Designing a Minibinder for the Patchwork Surface of Adenosylcobinamide Kinase

Adenosylcobinamide kinase, here from an uncultured Clostridium species, is a bacterial enzyme of vitamin B12 synthesis. The patch of it considered here poses a mixed chemical problem. Small greasy side chains sit beside arginines and lysines, with acidic residues scattered among them and stretches of exposed backbone in between. A binder has to cover the greasy parts, answer the charges and offer polar partners where the backbone is open.

Every structure and every binding result below is computed; nothing has been measured at the bench.

The target sequence: MILITGGAFQGKRTYAMEHFQLTADDFVNGADCAEADLFQAKAVTDFQEYVRRVLKEGGDASTLAETLYTENPDILVITNELGSGVIPADPFDRQWREASGRAACDLAKYAVEVYRVVCGIGTVIKE

The starting binder, a 64-residue minibinder: HLSPDEKAIKTILEGALAELVEEAKASGEYKEAIIILEQVKEFYKEYGVDAEETIKEFKEELNN

Modelled complex:
Amino acid sequence: MILITGGAFQGKRTYAMEHFQLTADDFVNGADCAEADLFQAKAVTDFQEYVRRVLKEGGDASTLAETLYTENPDILVITNELGSGVIPADPFDRQWREASGRAACDLAKYAVEVYRVVCGIGTVIKE
Amino acid sequence: HLSPDEKAIKTILEGALAELVEEAKASGEYKEAIIILEQVKEFYKEYGVDAEETIKEFKEELNN
């Protein structure tokens, strides 16, 4: 498992494609992918949106990282650091921000490499 | 003494805190930012990230 984190619009997907030799077709999007597609994908972008979908359905977000690692241990995961760059007023969006942050930390435990991308530049924070 | 996993998590949480601080300053939504920090401060503390100092600073901003 590889985790790529960073703020929105920092060039995380482009960095992943160049550094890990992935193409656009290798990615599923957390906002709209089927769970089965997530378990077979080479990479997922916007994983924080998948967390949002699980929470909206009343699911348990605390097990998502373990489940993903168990089902697809080689996946490259791209997630935003906190989702949007705006402080949420809605209690659900605050729950989502916390759950996404915890999921990123759990993914960092399973990942063999963790990268943070700022302005298109990747920094290794775990290897 | 943090393990490599814990150091990576600390870095992620420091980034999250820095982003929240920037968001609060840009929007002026210090009350909302404090609510978020109160919910996560014990988790951050487990990895050596001090959310309490930021909460104190934001409360001072609300009183000015």

Two binder helices do most of the work. In the starting model, helix 1 places D5 in a salt bridge with the target's K126, while T11 packs against I125 and L20 against I87. Its E23 pairs with R97 and also meets the loop at G85 and I87. Helix 2 lays I35 and I36 near R94, V40 against E98, and F43 against R102 and C105. One awkward spot stands out: the binder's E19 lies close to the target's E81, and both are negative.

Each candidate below carries two mutations and is compared with the parent sequence, meaning the best predicted design so far. Because mutations come in pairs, a result belongs to the pair unless something separates them.

1. The first candidate combines I9Q and A26K. In helix 1, I9 packs on the target's C105 and K109. A26, near the end of the same helix, has no steady contact with the target. Logged I9Q with A26K: predicted affinity for the target, greatly improved. Q9 still packs on C105, and its side chain now hydrogen-bonds to that residue's backbone. K26 touches nothing on the target steadily. Elsewhere, A8 gains I125, I12 gains T5, and Q39 gains a hydrogen bond to the backbone of R94. A polar side chain can satisfy exposed backbone in a way isoleucine cannot, which may be part of the gain, though the pair was never split. Both mutations carry forward into the parent sequence.

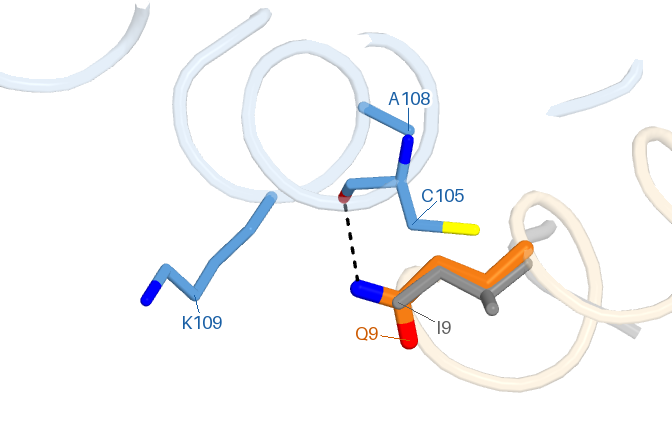
Close-up of I9Q with the target's C105, A108 and K109; the old side chain is gray, the new one orange and the target's residues blue. Dashes in these pictures mark polar contacts in a single prediction; the text counts only contacts that most of the models share.

2. Next come T11W and E32F. T11, in helix 1, packs on I125 of the target, and E32, early in helix 2, only grazes I87 and P88. Given T11W and E32F, the model would expect binding that is severely diminished. It finds no placement it trusts for this candidate, so there are no new contacts to read. Tryptophan is far larger than threonine, and the space beside I125 may not accommodate it. The parent sequence stays as it was.

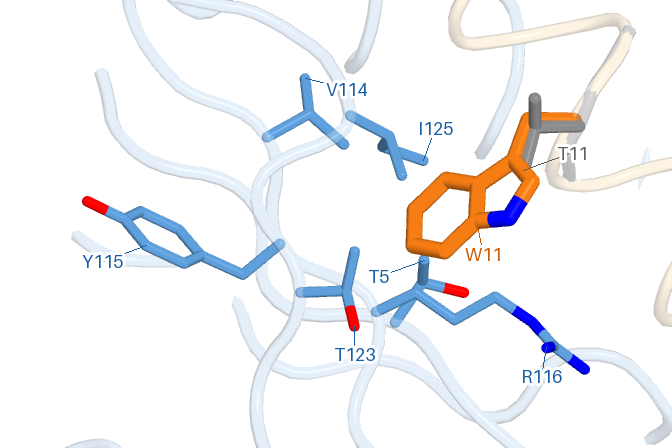
Close-up of T11W, laid onto the earlier design's pose, with the target's T5, V114, Y115, R116, T123 and I125.

3. This candidate pairs E23D with F43Q. In the parent sequence, E23 packs on the target's loop at G85 and I87, while F43 in helix 2 covers G101, R102 and C105. The two mutations together likely make the binder, relative to the parent, a much looser one. The predicted complex is too uncertain to show what D23 or Q43 would touch. Glutamine lacks the greasy ring of phenylalanine, a plausible loss, but aspartate's shorter reach could matter too. Neither mutation is kept.

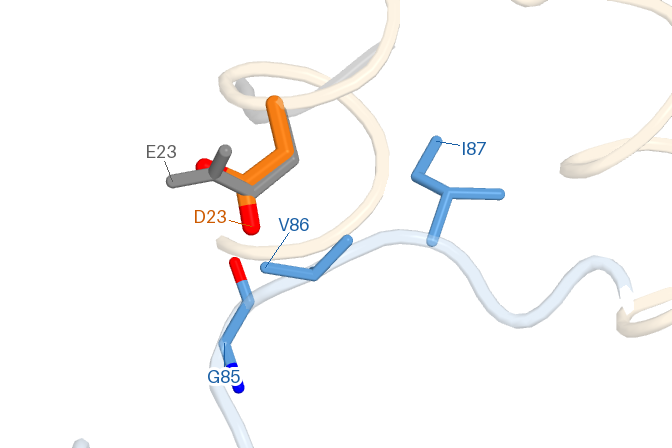
Close-up of E23D, laid onto the earlier design's pose, with the target's G85, V86 and I87.

4. Here the mutations are E19K and E23Q, both in helix 1. E19 packs on L82 of the target while sitting near the like-charged E81. E23 rests against G85 and I87. According to the prediction, the variant with E19K and E23Q binds the target far worse than the parent sequence. No reliable pose emerges. On charge alone, a lysine near E81 ought to help, so the contacts leave this result unexplained. The parent sequence is unchanged.

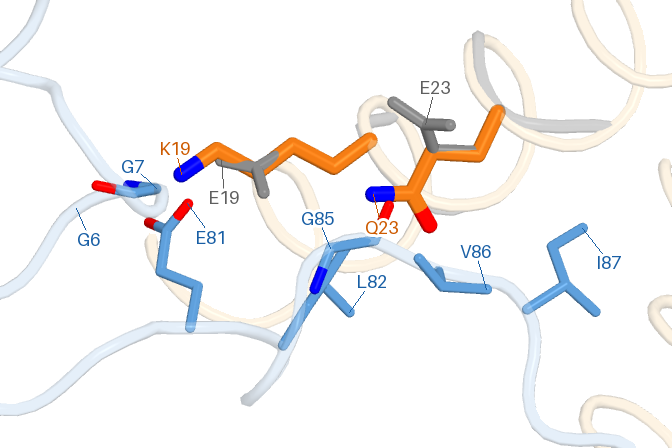
Close-up of E23Q and E19K, laid onto the earlier design's pose, with the target's G6, G7, E81, L82, G85, V86 and I87.

5. The fifth candidate carries E32D and F43H. E32 makes glancing contact with I87 and P88 of the target, and F43 packs across G101, R102 and C105. Honestly, the E32D and F43H mutant looks like a large step backward, at least as predicted. The model cannot place it with any confidence. Histidine keeps an aromatic ring but is more polar than phenylalanine, which may suit this spot poorly. The parent sequence holds.

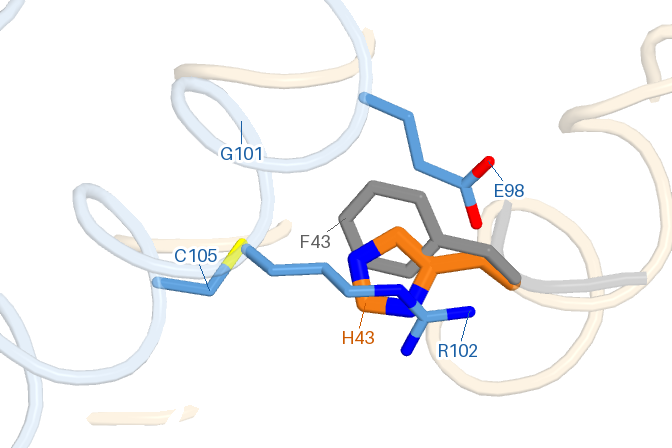
Close-up of F43H, laid onto the earlier design's pose, with the target's E98, G101, R102 and C105.

6. Now A33S and Y47T, both in helix 2. A33 lightly brushes the target's I87, and Y47 packs on C105. For the variant with A33S and Y47T, predicted target affinity versus the parent sequence is lower, by a clear margin but not a dramatic one. S33 still brushes I87, whereas T47 has no steady contact. E32 picks up A89, but L20 loses I87. Threonine is smaller than tyrosine and has no ring, which probably explains the lost contact with C105. These mutations are set aside.

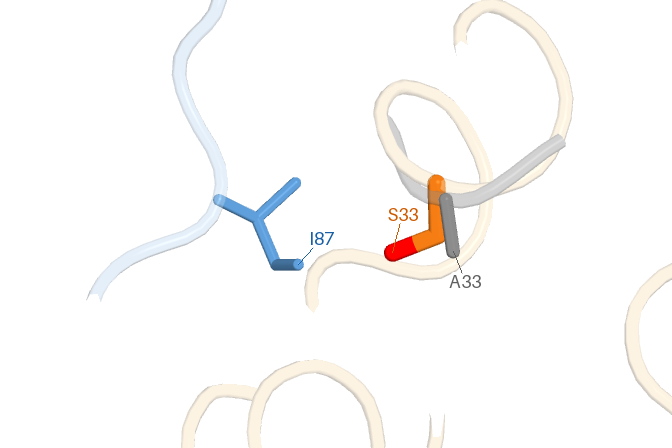
Close-up of A33S with the target's I87.

7. The next pair is F43L and Y47L. F43 packs on G101, R102 and C105 of the target, and Y47, one helical turn further along, also packs on C105. Logged F43L with Y47L: predicted affinity for the target, much worse. The model offers no dependable pose. Leucine is greasy but not aromatic, so greasiness alone may not replace the two rings. The parent sequence remains in place.

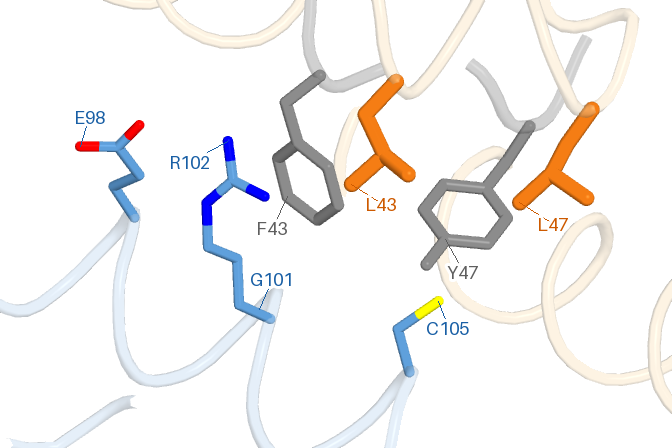
Close-up of F43L and Y47L with the target's E98, G101, R102 and C105.

8. This candidate joins E29R to F43W. E29 lies in the loop between the first two helices and packs on the target's I87. F43 holds its usual place against G101, R102 and C105. Given E29R and F43W, the model would expect strongly diminished binding. Locally, little looks wrong: R29 still packs on I87 and adds a side-chain hydrogen bond to its backbone, and W43 touches the same three residues. The losses are nearby, where Q39 lets go of R94 and Y47 of C105. The bulk of tryptophan may be disturbing these neighbors. Neither mutation is adopted.

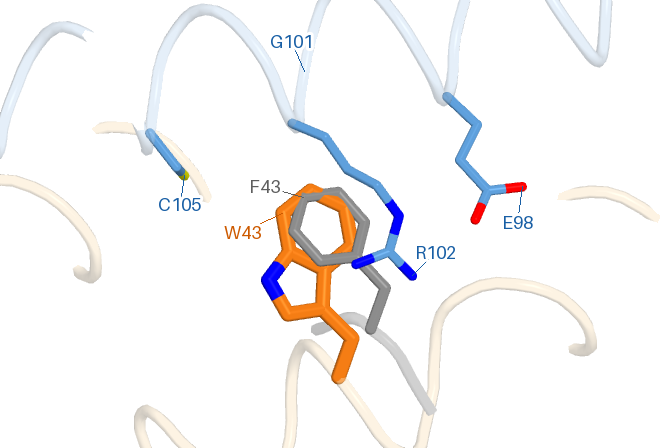
Close-up of F43W with the target's E98, G101, R102 and C105.

9. The ninth candidate has A8F and F43Q. In helix 1, A8 packs on the target's V114 and I125, two greasy strand residues. F43 covers G101, R102 and C105. Together, A8F and F43Q likely make a far looser binder than the parent sequence, by the model's estimate. The binder shifts to a different pose, in which F8 packs on P88, D93, W96 and R97, and Q43 lands against the target's F9. Phenylalanine is much larger than alanine and may not fit where A8 sat. The parent sequence carries on.

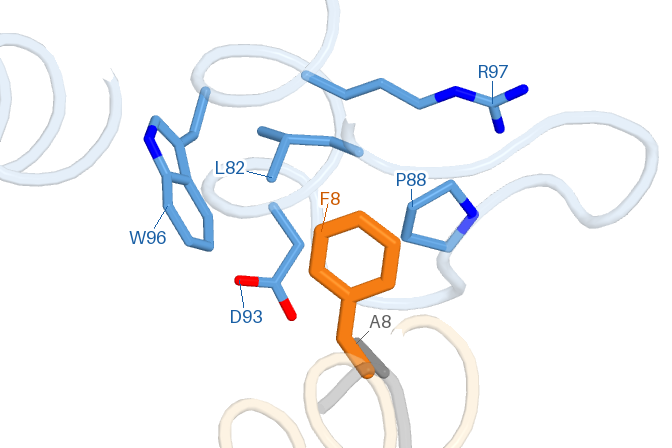
Close-up of A8F, with the old binder laid onto the new pose, and the target's L82, P88, D93, W96 and R97.

10. Next are E19Q and E46R. E19 packs on L82 beside the like-charged E81, and E46, late in helix 2, just reaches R102 of the target. According to the prediction, the variant with E19Q and E46R binds the target much worse than the parent sequence. Its pose is unresolved. Arginine at 46 would bring positive charge toward the positive R102, a likely source of trouble, though E19Q could contribute. Both changes are dropped.

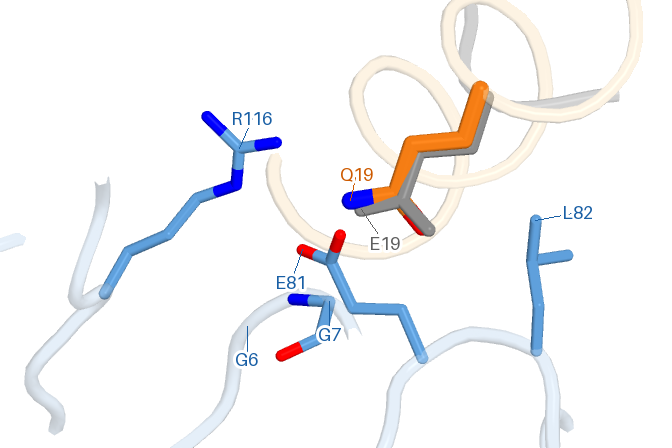
Close-up of E19Q, laid onto the earlier design's pose, with the target's G6, G7, E81, L82 and R116.

11. Two glutamines change here: Q9N and Q39Y. The side chain of Q9 hydrogen-bonds to the backbone of the target's C105 and packs on that residue. Q39, in helix 2, hydrogen-bonds to the backbone of R94, packs on R94 and also hydrogen-bonds to E98. Honestly, the Q9N and Q39Y mutant looks like a big step backward in the prediction. No trustworthy contacts can be read from it. Asparagine has the same polar group as glutamine on a shorter side chain, so it may fall short of C105. The parent sequence is retained.

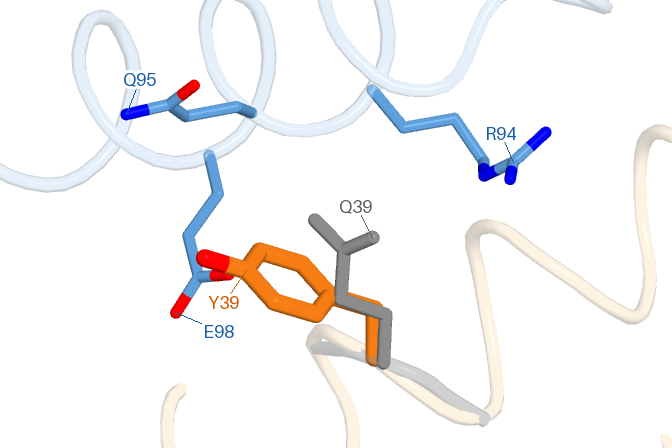
Close-up of Q39Y, laid onto the earlier design's pose, with the target's R94, Q95 and E98.

12. This candidate brings in A8Y and Q39N. A8 packs on V114 and I125 of the target, and Q39 bonds to the backbone of R94 and to E98 while packing on R94. For the variant with A8Y and Q39N, predicted target affinity versus the parent sequence is far lower. The pose changes: Y8 hydrogen-bonds to the backbone of L82 and packs on P88, D93 and W96, while N39 has no steady partner. Tyrosine finds contacts, but it is probably too large for alanine's original place. The parent sequence stands.

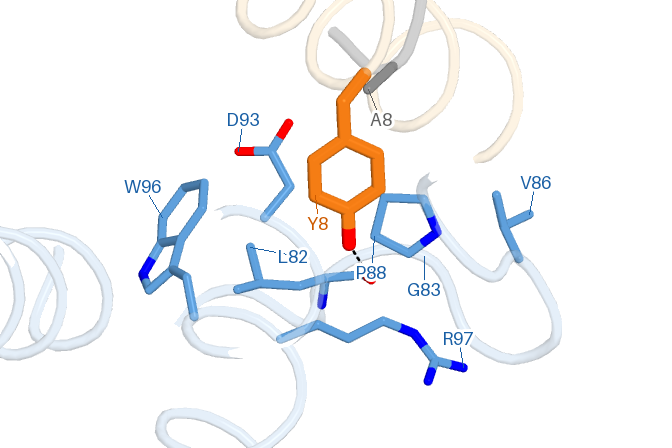
Close-up of A8Y, with the old binder laid onto the new pose, and the target's L82, G83, V86, P88, D93, W96 and R97.

13. E19Q returns, now with A33M. E19 packs on L82 near the target's E81, and A33 skims I87. Logged E19Q with A33M: predicted affinity for the target, worse, though not drastically. Q19 moves to G83, and M33 has no steady contact. D5 gains K109, L20 gains G83 and F43 gains E98, but L20 loses I87, and E23 loses both G85 and I87. Methionine is bulkier than alanine and may crowd the region around I87. The parent sequence is kept.

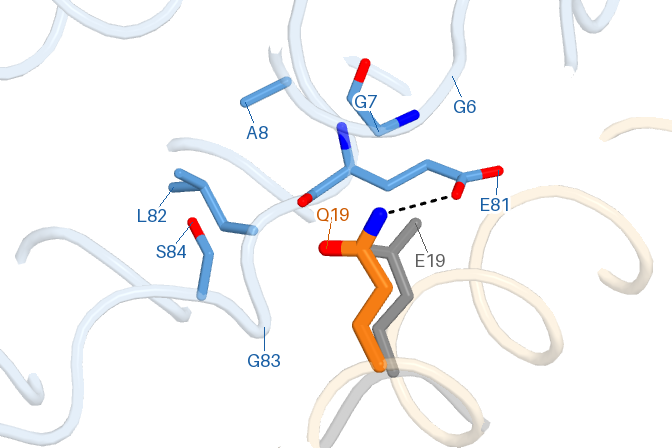
Close-up of E19Q with the target's G6, G7, A8, E81, L82, G83 and S84.

14. The mutations here are A16G and E46T. A16, midway along helix 1, makes slight contact with E81 and L82 of the target. E46 has a similarly slight touch on R102. Given A16G and E46T, the model would expect binding that is improved, by a clear but not huge step. G16 still lightly meets E81 and L82 and now R97 as well, while T46 has no steady contact. These small changes don't explain the gain, and glycine is usually a poor helix former, so the result is a little surprising. Both mutations join the parent sequence.

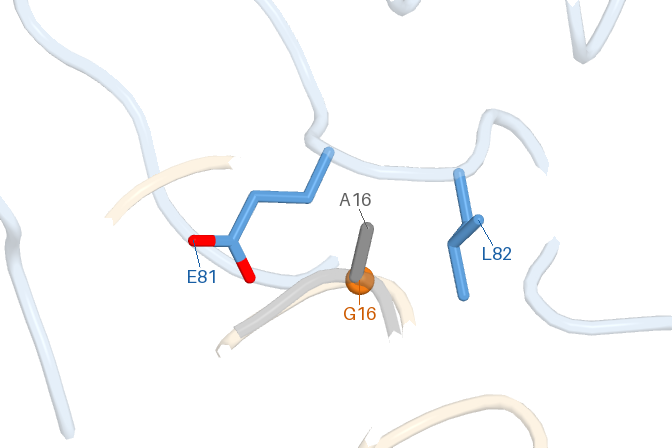
Close-up of A16G with the target's E81 and L82.

15. A8S and I12V are both modest swaps in helix 1. A8 packs on the target's V114 and I125, and I12 packs on T5. The two together likely make the binder, relative to the parent, a far looser one in the model's view. No pose is reliable enough to show new contacts. Serine is close to alanine in size but polar, a doubtful match for greasy V114 and I125, though the slightly smaller valine may also play a part. The parent sequence does not change.

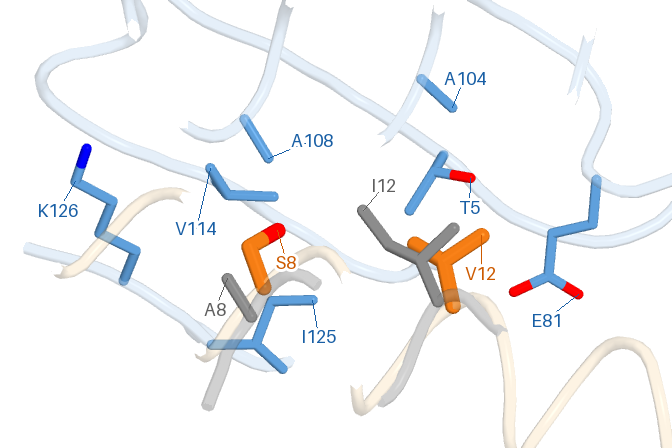
Close-up of I12V and A8S, laid onto the earlier design's pose, with the target's T5, E81, A104, A108, V114, I125 and K126.

16. This candidate pairs E32P with F43Y. E32 lightly touches I87, P88 and A89 of the target, and F43 packs on G101, R102 and C105. According to the prediction, the variant with E32P and F43Y binds the target much worse than the parent sequence. P32 packs on I87, but Y43 keeps only R102. I12 trades T5 for A104, and Q39 loses its contacts with R94. Proline often disturbs a helix, which may contribute here. Neither mutation is carried forward.

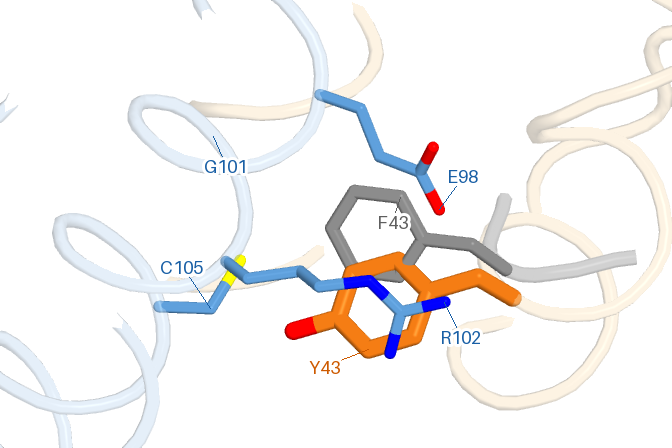
Close-up of F43Y with the target's E98, G101, R102 and C105.

The best predicted design is therefore the parent sequence as it stood after candidate 14. It differs from the starting binder by I9Q, A16G, A26K and E46T, and its predicted binding is far better than the start's.

The final sequence: HLSPDEKAQKTILEGGLAELVEEAKKSGEYKEAIIILEQVKEFYKTYGVDAEETIKEFKEELNN

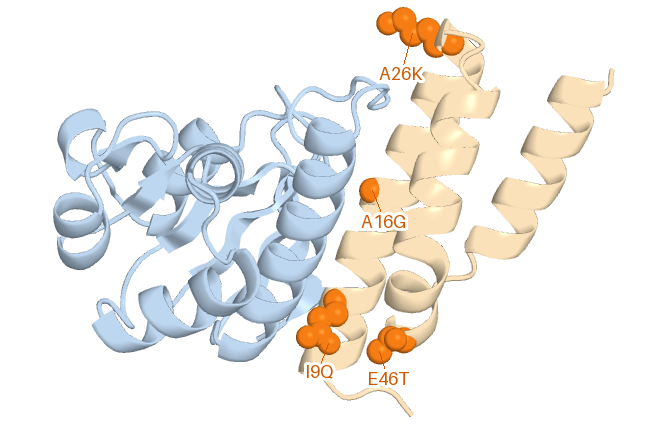
The whole final complex, with the target in pale blue, the binder in pale orange and the side chains that differ from the start as orange spheres.

What does this target want from a binder? Along helix 1, the predictions favor a small greasy residue at position 8, against V114 and I125. Phenylalanine, tyrosine and serine all appeared there in much weaker candidates. Position 9 favors glutamine, whose side chain can bond to the backbone of C105; isoleucine and asparagine both belonged to designs that ranked lower. D5 supplies a negative partner for K126, while T11, I12 and L13 add contacts with I125, T5 and C105. E23 meets the loop at G85 and I87, and neither aspartate nor glutamine was part of a successful replacement.

Along helix 2, F43 and Y47 look like the aromatic anchors around C105. Glutamine, histidine, leucine, tryptophan and tyrosine at 43 all came in candidates predicted to be far worse, and threonine or leucine at 47 fared no better. Q39 offers polar bonds to R94's backbone and to E98, I35 and I36 cover R94, and V40 packs on E98. At 33, close to I87, alanine is favored over serine or methionine.

Things to avoid, as the predictions have it, are large side chains at 8, and probably at 11, and extra positive charge near R102. The closeness of E19 to E81 looks like a flaw, yet neither lysine nor glutamine at 19 came with an improvement, so it is not an obvious place to intervene. All of these lessons come from paired mutations. The pattern at 43 is firmer because it recurs with several different partners, while the benefits of A26K, A16G and E46T remain unseparated and largely unexplained by contacts.